Mutating a nanobody against a PRORP domain-containing protein from Ensete ventricosum

Target, the pentacotripeptide-repeat region of this protein: MSHFGRLRSLALPFMALEPKLLELFHEMQEEGLMPNSVTFVAVLTVCGHAGLVDKGIRIFESMKQRCNIKSGVEHYGCAVDLLARSGRLSEALNVIAKVP

Starting nanobody, numbered sequentially along the chain: QVQLQESGGGLVAAGGSLRLSCAASGNDFSSYAYGWYRQAPGKERELVASIGTSGRANYADSVKGRFTISRDNAKNTVYLAMASLKPEDTAVYYCAAWRFPGDPDDPDSVVFFLYWGQGTQVTVSS

Structure prediction before any mutation:
């Protein structure tokens, strides 16, 4: 169906965040695609642009704690940016302290 | 919560076949995607095959045409049928299960769930 192909070609950065983020992960699950470190950079970046601070932090913590996916500099940067933009500076400093 | 137990590994001659099984325990087997990963000594863990909730399968280029992943939702089991085995297929094979978002009844549940088995050794002799 051309609508599904068009939606996939428009990719994550151009979609409205909350429902389209859930659609993306649902589609990945149906297709058997595991989110990887690049996926999480994209998702965390979109969370920052949309102001979804709590969701972004939960996703960031999920990749570290449950997935055995190593957090890279880009992921820490996204998490710090999310927290700092929302005025949660003590939490941002805690994230900076965990950077290897 | 999902617990994964792999079985079916062992020693096999090159050109031979093995079938790995991954028994999943816990709730909601059909709501997870599954994959087989492998790790050879000194190498990073790599995807071998995955299967989605729809039954769609994906394969690494190095195993296409030789390996087949399948799932049996009635038996809560994922399989990896391996044929035409080569010495470079020697590795510990791990089953993985993942789901996101974690709870479809809670739209604020954005937790990524990923579970790993303990692994089963496959050794292919030349």
């Amino acid at each position: 169906m051309s609508h599904f192909g068009r939606l996939r070609s428009l990719a994550l950065p151009f979609m409205a965040l909350e429902p389209k983020l859930l659609e993306l992960f649902h589609e990945m699950q149906e297709e058997g695609l595991m989110p990887n470190s690049v996926t999480f950079v994209a998702v965390l970046t979109v969370c920052g642009h949309a102001g979804l601070v709590d969701k972004g932090i939960r996703i960031f913590e999920s990749m570290k704690q449950r997935c055995n996916i190593k957090s890279g500099v880009e992921h820490y940067g996204c998490a710090v940016d999310l927290l700092a933009r929302s005025g949660r500076l003590s939490e941002a400093l805690n994230v900076i302290a965990k950077v290897p | 919560q999902v617990q994964l137990q792999e079985s079916g590994g062992g020693l096999v001659a090159a050109g031979g076949s093995l079938r790995l099984s991954c028994a999943a325990s816990g709730n909601d087997f059909s709501s997870y995607a599954y994959g087989w990963y492998r790790q050879a000594p000194g190498k990073e863990r790599e995807l071998v095959a995955s299967i989605g909730t729809s039954g769609r399968a994906n394969y690494a280029d190095s195993v296409k045409g030789r390996f087949t992943i399948s799932r049996d939702n009635a038996k809560n089991t994922v399989y990896l049928a391996m044929a035409s085995l080569k010495p470079e297929d020697t590795a510990v094979y791990y089953c993985a299960a993942w789901r996101f978002p974690g709870d479809p009844d809670d739209p604020d549940s954005v937790v990524f769930f990923l579970y790993w088995g303990q692994g089963t050794q496959v050794t292919v002799s030349s």

All structures and binding effects here are model predictions, and experiments might show something different.

Round 1. D108W replaced the binder's CDR3 Asp108, which lay near the like-charged Glu18 of the target. The predicted effect on binding was neutral, so the starting design remained the reference. The tryptophan packed against target Leu21, Cys47, Leu52 and Lys55, while binder Tyr37 lost touch with target Met34, which may have offset any gain.

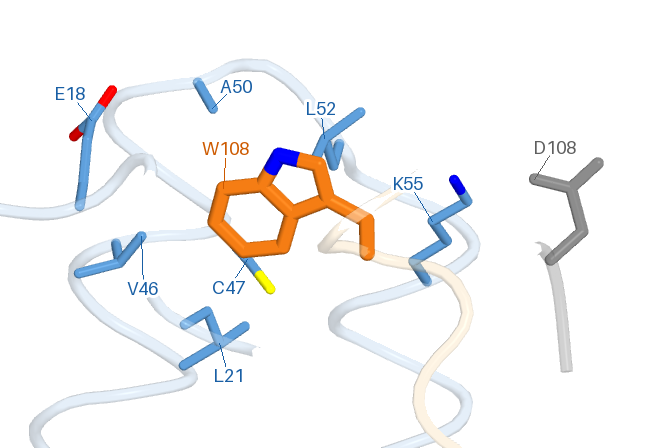
D108W near target Glu18, Leu21, Cys47, Leu52 and Lys55, with the old side chain superposed in gray, the new one in orange and target residues in blue. Throughout, dashed lines are the polar contacts of just the one model drawn; the description keeps to bonds found in a majority of the models.

Round 2. G52F changed a CDR2 glycine that skimmed target Gln29 to Gly32, and R99N a CDR3 arginine that grazed target Gln29. Predicted affinity fell far below that of the reference, and both were discarded. The variant could not be placed reliably. A phenyl ring may not fit where glycine lay so close to the target, though R99N could also have contributed.

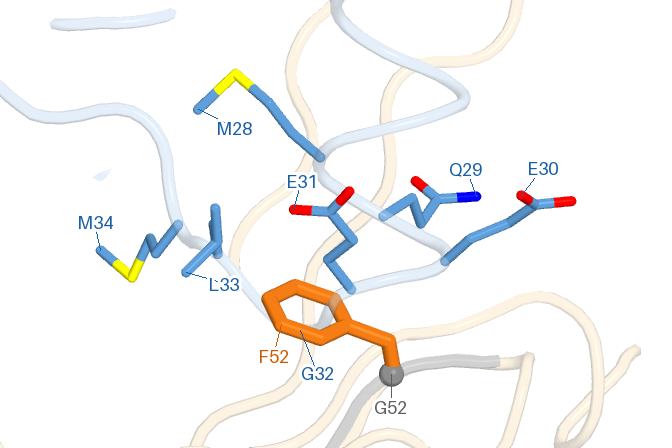
G52F, overlaid on the earlier pose, beside target Gln29 to Gly32.

Round 3. V110I enlarged a CDR3 valine that only brushed target Ile59. Carrying it, the binder was predicted to bind like the reference, which stayed in place. Isoleucine packed against target Leu22 and Phe25, a reasonable hydrophobic match that brought no evident advantage.

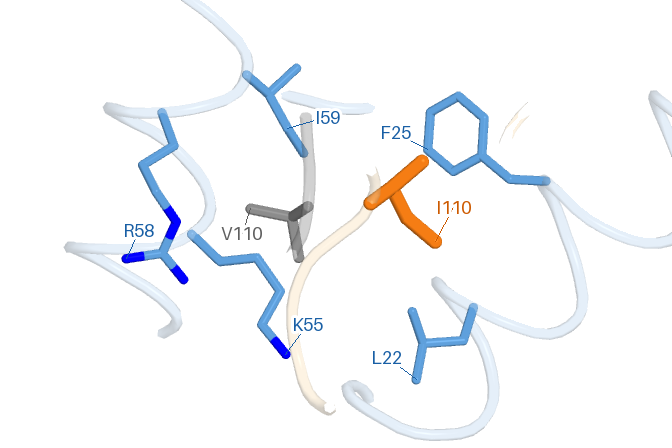
V110I with target Leu22, Phe25 and Ile59.

Round 4. S50M replaced a CDR2 serine hydrogen-bonded to the backbone of target Gly32, and L114F a CDR3 leucine resting on target Met34 and Cys67. The variant was predicted to bind more weakly than the reference and was dropped. No dependable binding mode emerged. Methionine lacks serine's hydroxyl, a plausible cost, but the mutations were not tested separately.

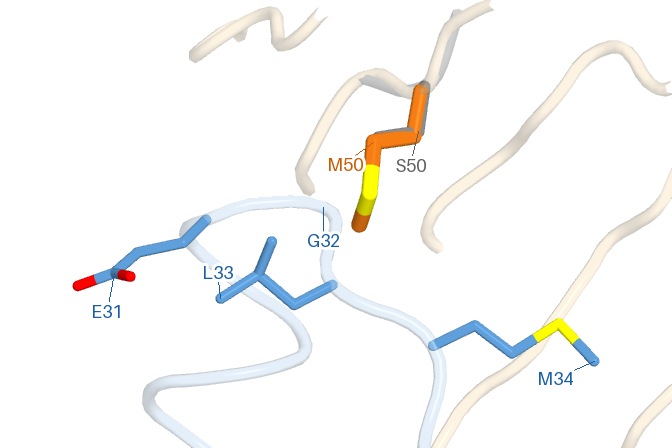
S50M, overlaid on the earlier pose, near target Gly32 and Met34.

Round 5. T53H altered a CDR2 threonine that packed against target Gln29 and shared a backbone-to-backbone hydrogen bond with it. The computed binding call was weaker than the reference, so threonine stayed. The variant's placement was uncertain. Histidine can form the same backbone bond, so its larger ring or different conformational preferences may have disturbed the loop's fit.

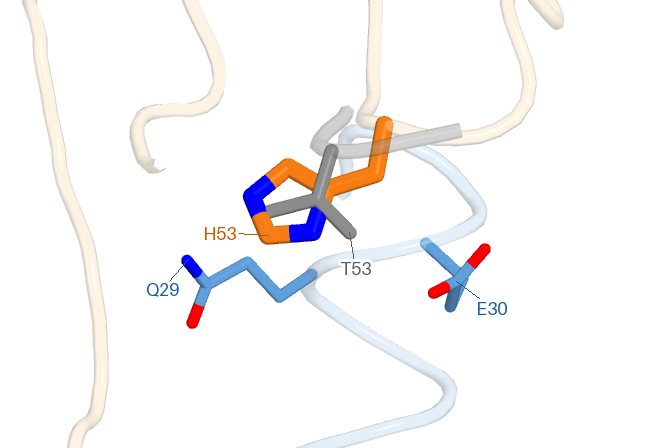
T53H next to target Gln29 and Glu30.

Round 6. D108T removed the CDR3 charge near target Glu18, while F112T replaced a CDR3 ring lying against target Pro35, Phe40 and Cys67. The predicted effect on binding was negative, and neither was kept. The model found no convincing arrangement. Since position 108 had tolerated tryptophan, suspicion fell more on F112T, as threonine covers much less hydrophobic surface than phenylalanine.

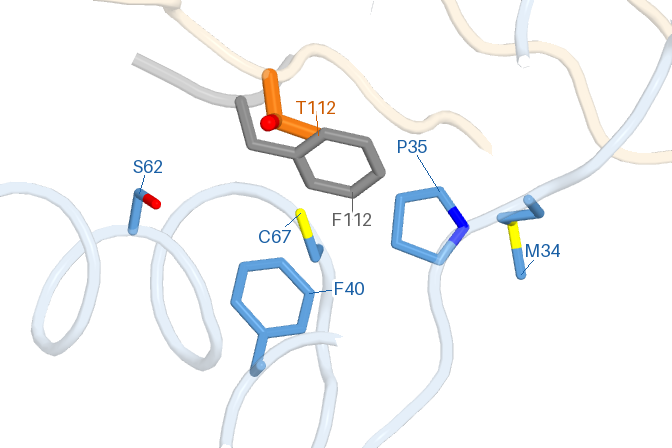
F112T facing target Pro35, Phe40 and Cys67.

Round 7. R99Y changed the CDR3 arginine grazing target Gln29, and F100H its neighbor, which packed against target Phe25 and bonded to Gln29 through its backbone. Predicted affinity improved, and the pair entered the reference. Tyr99 still hardly met the target, whereas His100 kept the old contacts and reached target Leu22. Binder Leu47 and Ser50 gained packing on target Met34. Binder Trp98 reached target Met28 but lost its contacts with Gly32 and the Leu33 backbone. The interface may have settled better overall, though neither mutation could be credited alone.

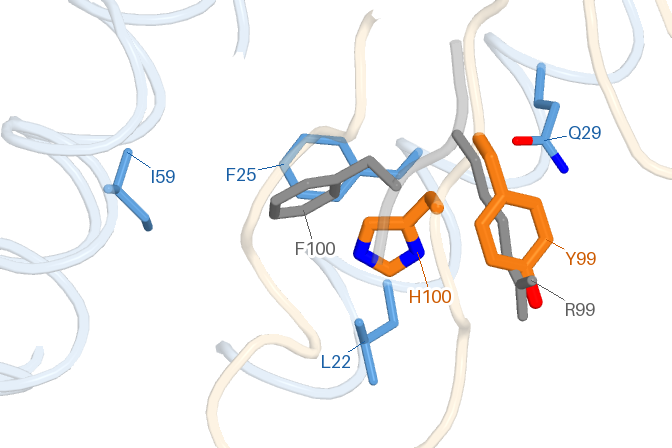
R99Y and F100H with target Leu22, Phe25 and Gln29.

Round 8. P107G replaced a CDR3 proline whose backbone hydrogen-bonded to target Arg58. With it, the binder was expected to bind about as well as the reference, and proline was retained. The glycine backbone bonded to target Lys55 instead, and binder Val111 also reached that lysine. Exchanging one basic partner for another was apparently an even trade.

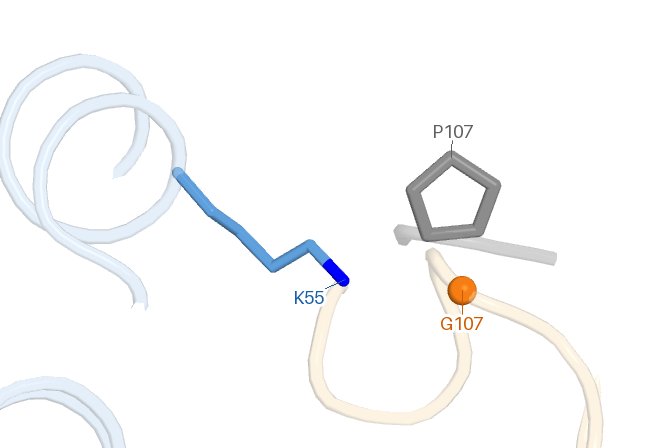
P107G near target Lys55, with the old binder superposed.

Round 9. S109Y replaced a CDR3 serine that hydrogen-bonded to target Glu18 and touched Leu22, and V111F a CDR3 valine resting on target Ile59. Variant and reference were predicted to bind about equally, so the reference stood. Tyr109 preserved the serine's contacts and added packing on Glu18, while Phe111 spread across target Val43, Cys47 and Ile59. There seemed to be room for both rings, but no reward.

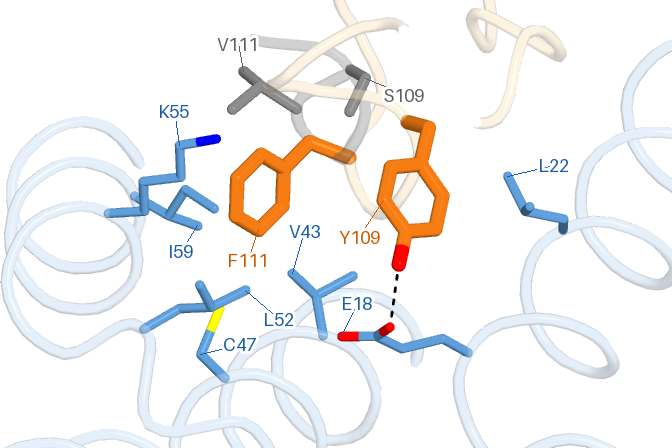
S109Y and V111F among target Glu18, Leu22, Val43, Cys47 and Ile59.

Round 10. Y99R restored arginine at the CDR3 position grazing target Gln29, and D108S replaced an aspartate now loosely approaching target Arg58 and Arg66. The computed call was much weaker binding, and both were rejected. No trustworthy complex resulted. Adding a positive charge while removing a negative one might suit that basic surface poorly, but such faint contacts did not explain so large a drop.

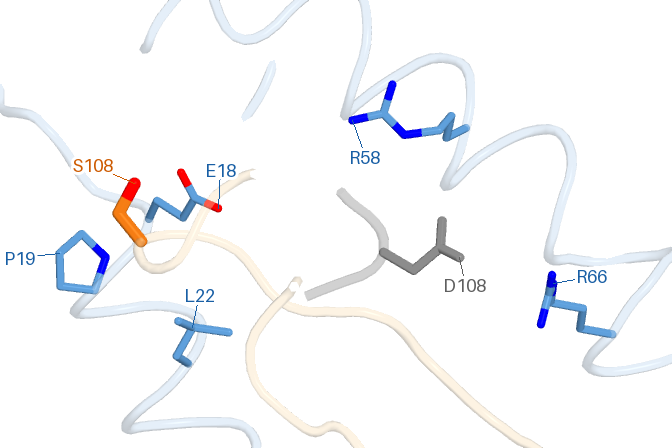
D108S, overlaid on the earlier pose, with target Glu18, Arg58 and Arg66.

Round 11. In CDR2, S50T changed the serine that bonded to the backbone of target Gly32 and touched Met34, and S54D a serine hydrogen-bonded to the backbone of target Glu30. The effect on predicted binding was negative, and both serines stayed. Thr50 kept its bond but lost Met34. Asp54 lost its hydrogen bonds and sat against the like-charged Glu30, making repulsion a likely contributor. Binder Asn58 also lost its bond to target Gly32.

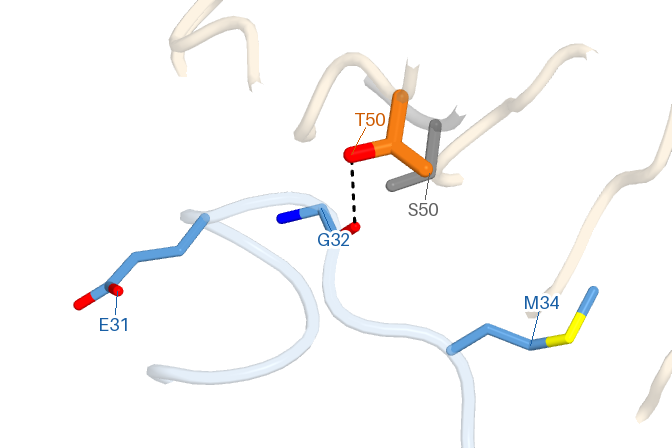
S50T beside target Glu31, Gly32 and Met34.

Round 12. V111K and F112E altered the CDR3 valine on target Ile59 and the phenylalanine on target Phe25, Pro35, Thr39 and Phe40. Predicted affinity dropped steeply from the reference, and the pair was set aside. The binder had no well-defined position on the target. Burying charges against this largely nonpolar surface would probably cost their hydration with little in return.

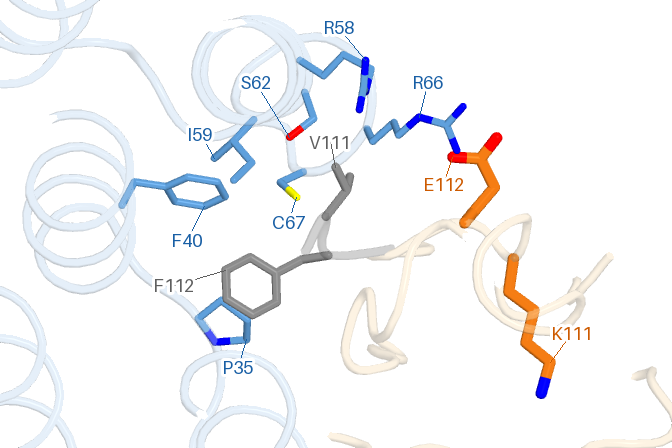
V111K and F112E, overlaid on the earlier pose, near target Pro35, Phe40 and Ile59.

Round 13. Y34K replaced a CDR1 tyrosine that skimmed target Met34, and P107Y the CDR3 proline whose backbone bonded to target Arg58. Carrying both, the binder was predicted to bind worse than the reference, which was kept. Lys34 made no lasting target contact, Tyr107 packed against target Lys55 without the Arg58 bond, and binder His100 lost target Leu22. Since P107G had given up that bond harmlessly, the new ring's bulk or lost support from Tyr34 seemed likelier causes.

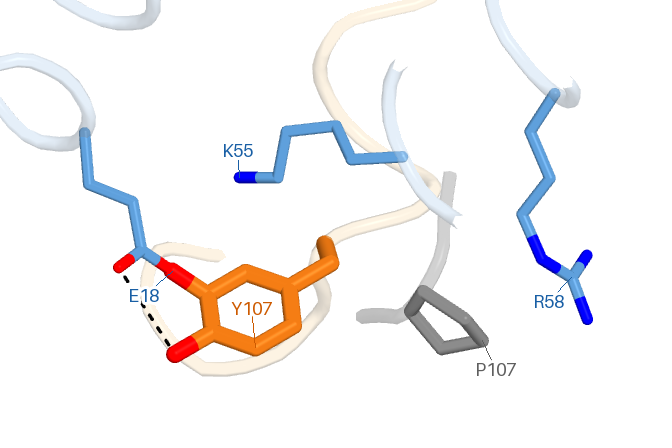
P107Y with target Glu18, Lys55 and Arg58.

Round 14. H100S shortened the CDR3 histidine that touched target Leu22 and Phe25 and bonded to Gln29 through its backbone, while P107Q replaced the proline bonded to target Arg58. Variant and reference were predicted to bind similarly, and neither mutation was adopted. Ser100 kept Phe25 and the Gln29 bond, whereas Gln107 only brushed target Glu18 and Lys55. A ring at position 100 therefore seemed dispensable.

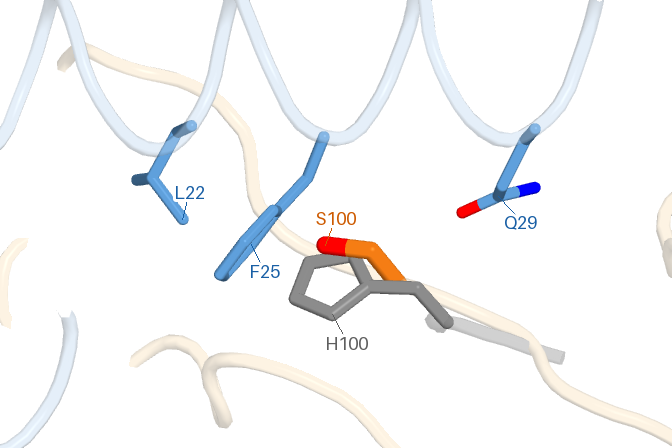
H100S near target Leu22, Phe25 and Gln29.

Round 15. P104A replaced a CDR3 proline in marginal contact with target Glu18 and Leu22. The computed binding call was an improvement, and this variant became the reference. Alanine made no persistent target contact. Binder Val111 gained packing on target Lys55, and binder Ser109 lost its bond to target Glu18. The benefit was probably indirect, perhaps because removing proline's backbone constraint let the loop settle differently.

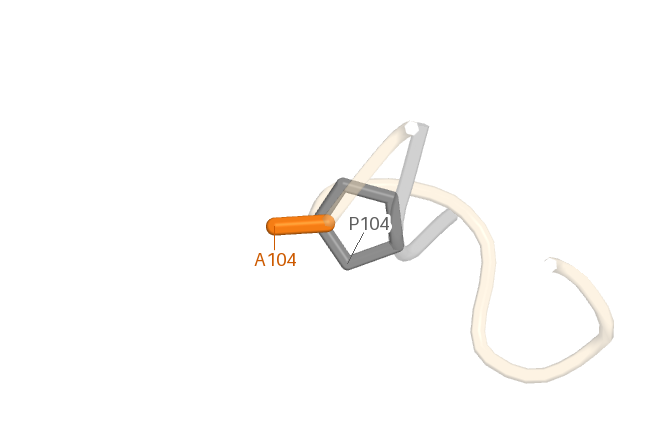
P104A with the old binder superposed and no target residue close enough to draw.

Round 16. H100W enlarged the CDR3 histidine on target Leu22 and Phe25, and F112Y added a hydroxyl to the ring on target Phe25, Pro35, Thr39, Phe40 and Val43. The predicted effect on binding was strongly negative, and the variant was discarded. Trp100 kept the histidine's contacts, but Tyr112 left the hydrophobic patch and only grazed target Arg66 and Cys67. Binder Val110 also lost target Leu21 and Val46. The loop seemed to have surrendered packing without finding a substitute.

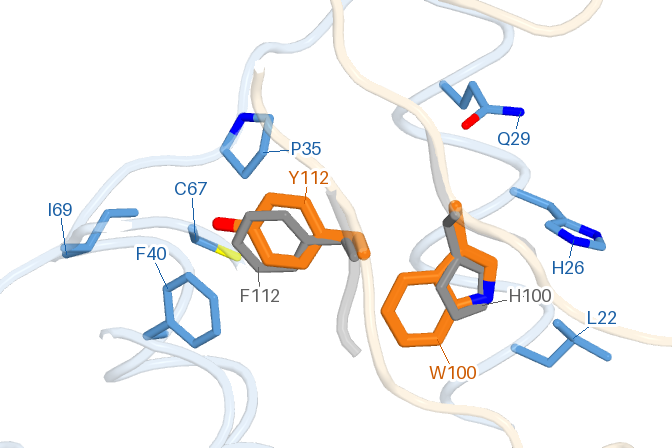
H100W and F112Y with target Leu22, Gln29, Pro35, Phe40 and Cys67, the old binder superposed.

Round 17. F112Y again changed the ring on the target's Phe40 patch, now alongside L114W, which enlarged the CDR3 leucine touching target Cys67. Predicted affinity improved over the reference, and both were carried forward. Tyr112 again left the patch, but hydrogen-bonded to target Arg58 and, through its backbone, to Arg66. Trp114 covered target Met34, Pro35 and Cys67, while binder Asp106 and Asp108 formed salt bridges with target Lys55 and Arg58, respectively. Broader packing and matched charges plausibly compensated for the move, so the value of Tyr112 seemed to depend on its partners.

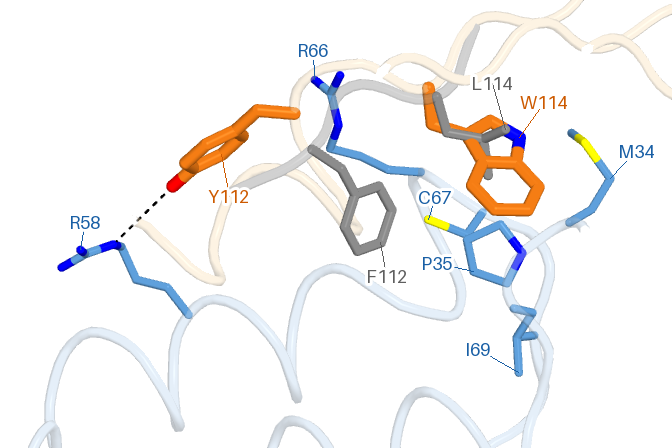
F112Y and L114W with target Met34, Pro35, Arg58, Arg66 and Cys67, the old binder superposed.

Round 18. A33L enlarged a CDR1 alanine set against target Gln29, and W98F shrank a CDR3 tryptophan spanning target Phe25, Met28, Gln29, Met34 and Pro35. The variant was predicted to bind far more weakly than the reference and was not kept. It could not be positioned with confidence. Leucine may have crowded Gln29, phenylalanine may have left a gap, or both.

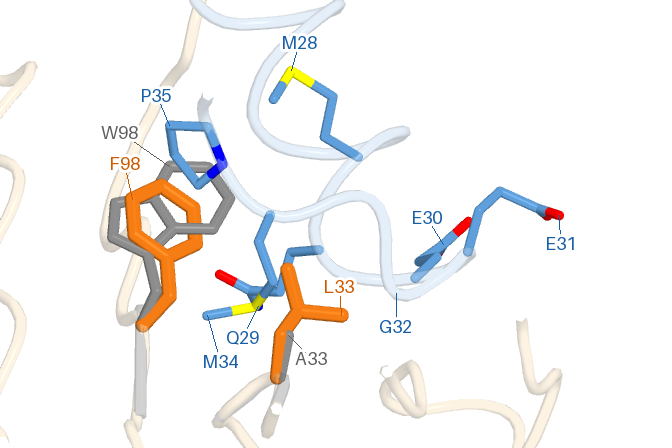
A33L and W98F, overlaid on the earlier pose, near target Met28, Gln29, Met34 and Pro35.

The best design came from round 17 and carried R99Y, F100H, P104A, F112Y and L114W. It was predicted to bind far better than the start, with moderate confidence in the modelled interface.

Final nanobody: QVQLQESGGGLVAAGGSLRLSCAASGNDFSSYAYGWYRQAPGKERELVASIGTSGRANYADSVKGRFTISRDNAKNTVYLAMASLKPEDTAVYYCAAWYHPGDADDPDSVVYFWYWGQGTQVTVSS

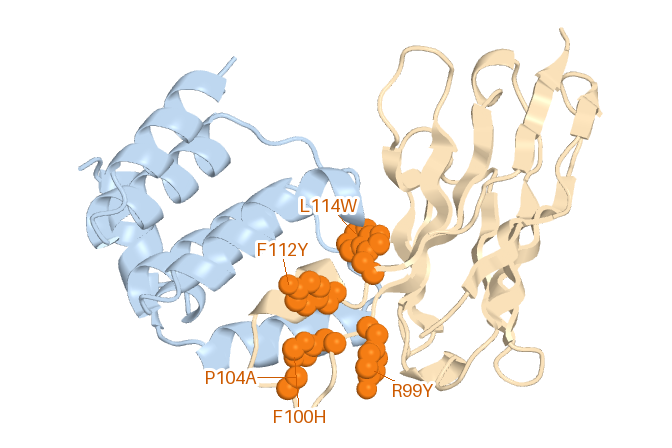
The final complex, with the target in pale blue, the binder in pale orange and the mutated side chains as orange spheres.

The predictions favored hydrophobic CDR3 side chains over the target's nonpolar surface: large aromatics at binder positions 98 and 114 around target Met34 and Pro35, with Val110 and Val111 against target Phe40 and its neighbors. Along target Gln29 to Gly32, they favored compact binder residues (Ala33, Ser50, Gly52, Thr53 and Ser54) and hydrogen bonds to the target backbone. Complementary charges completed the interface, with binder Arg56 facing target Glu31 and binder Asp106 and Asp108 facing target Lys55 and Arg58. Alanine was preferred to proline at binder position 104, and Tyr112 was favored together with Trp114 but not with Trp100.

The predictions argued against bulk in the close-fitting part of CDR2, an acid beside target Glu30, charges at binder positions 111 and 112, and shrinking the rings at 98 or 112, although most of that evidence came from paired mutations. Extra packing at positions 108 to 111 did not by itself improve predicted binding.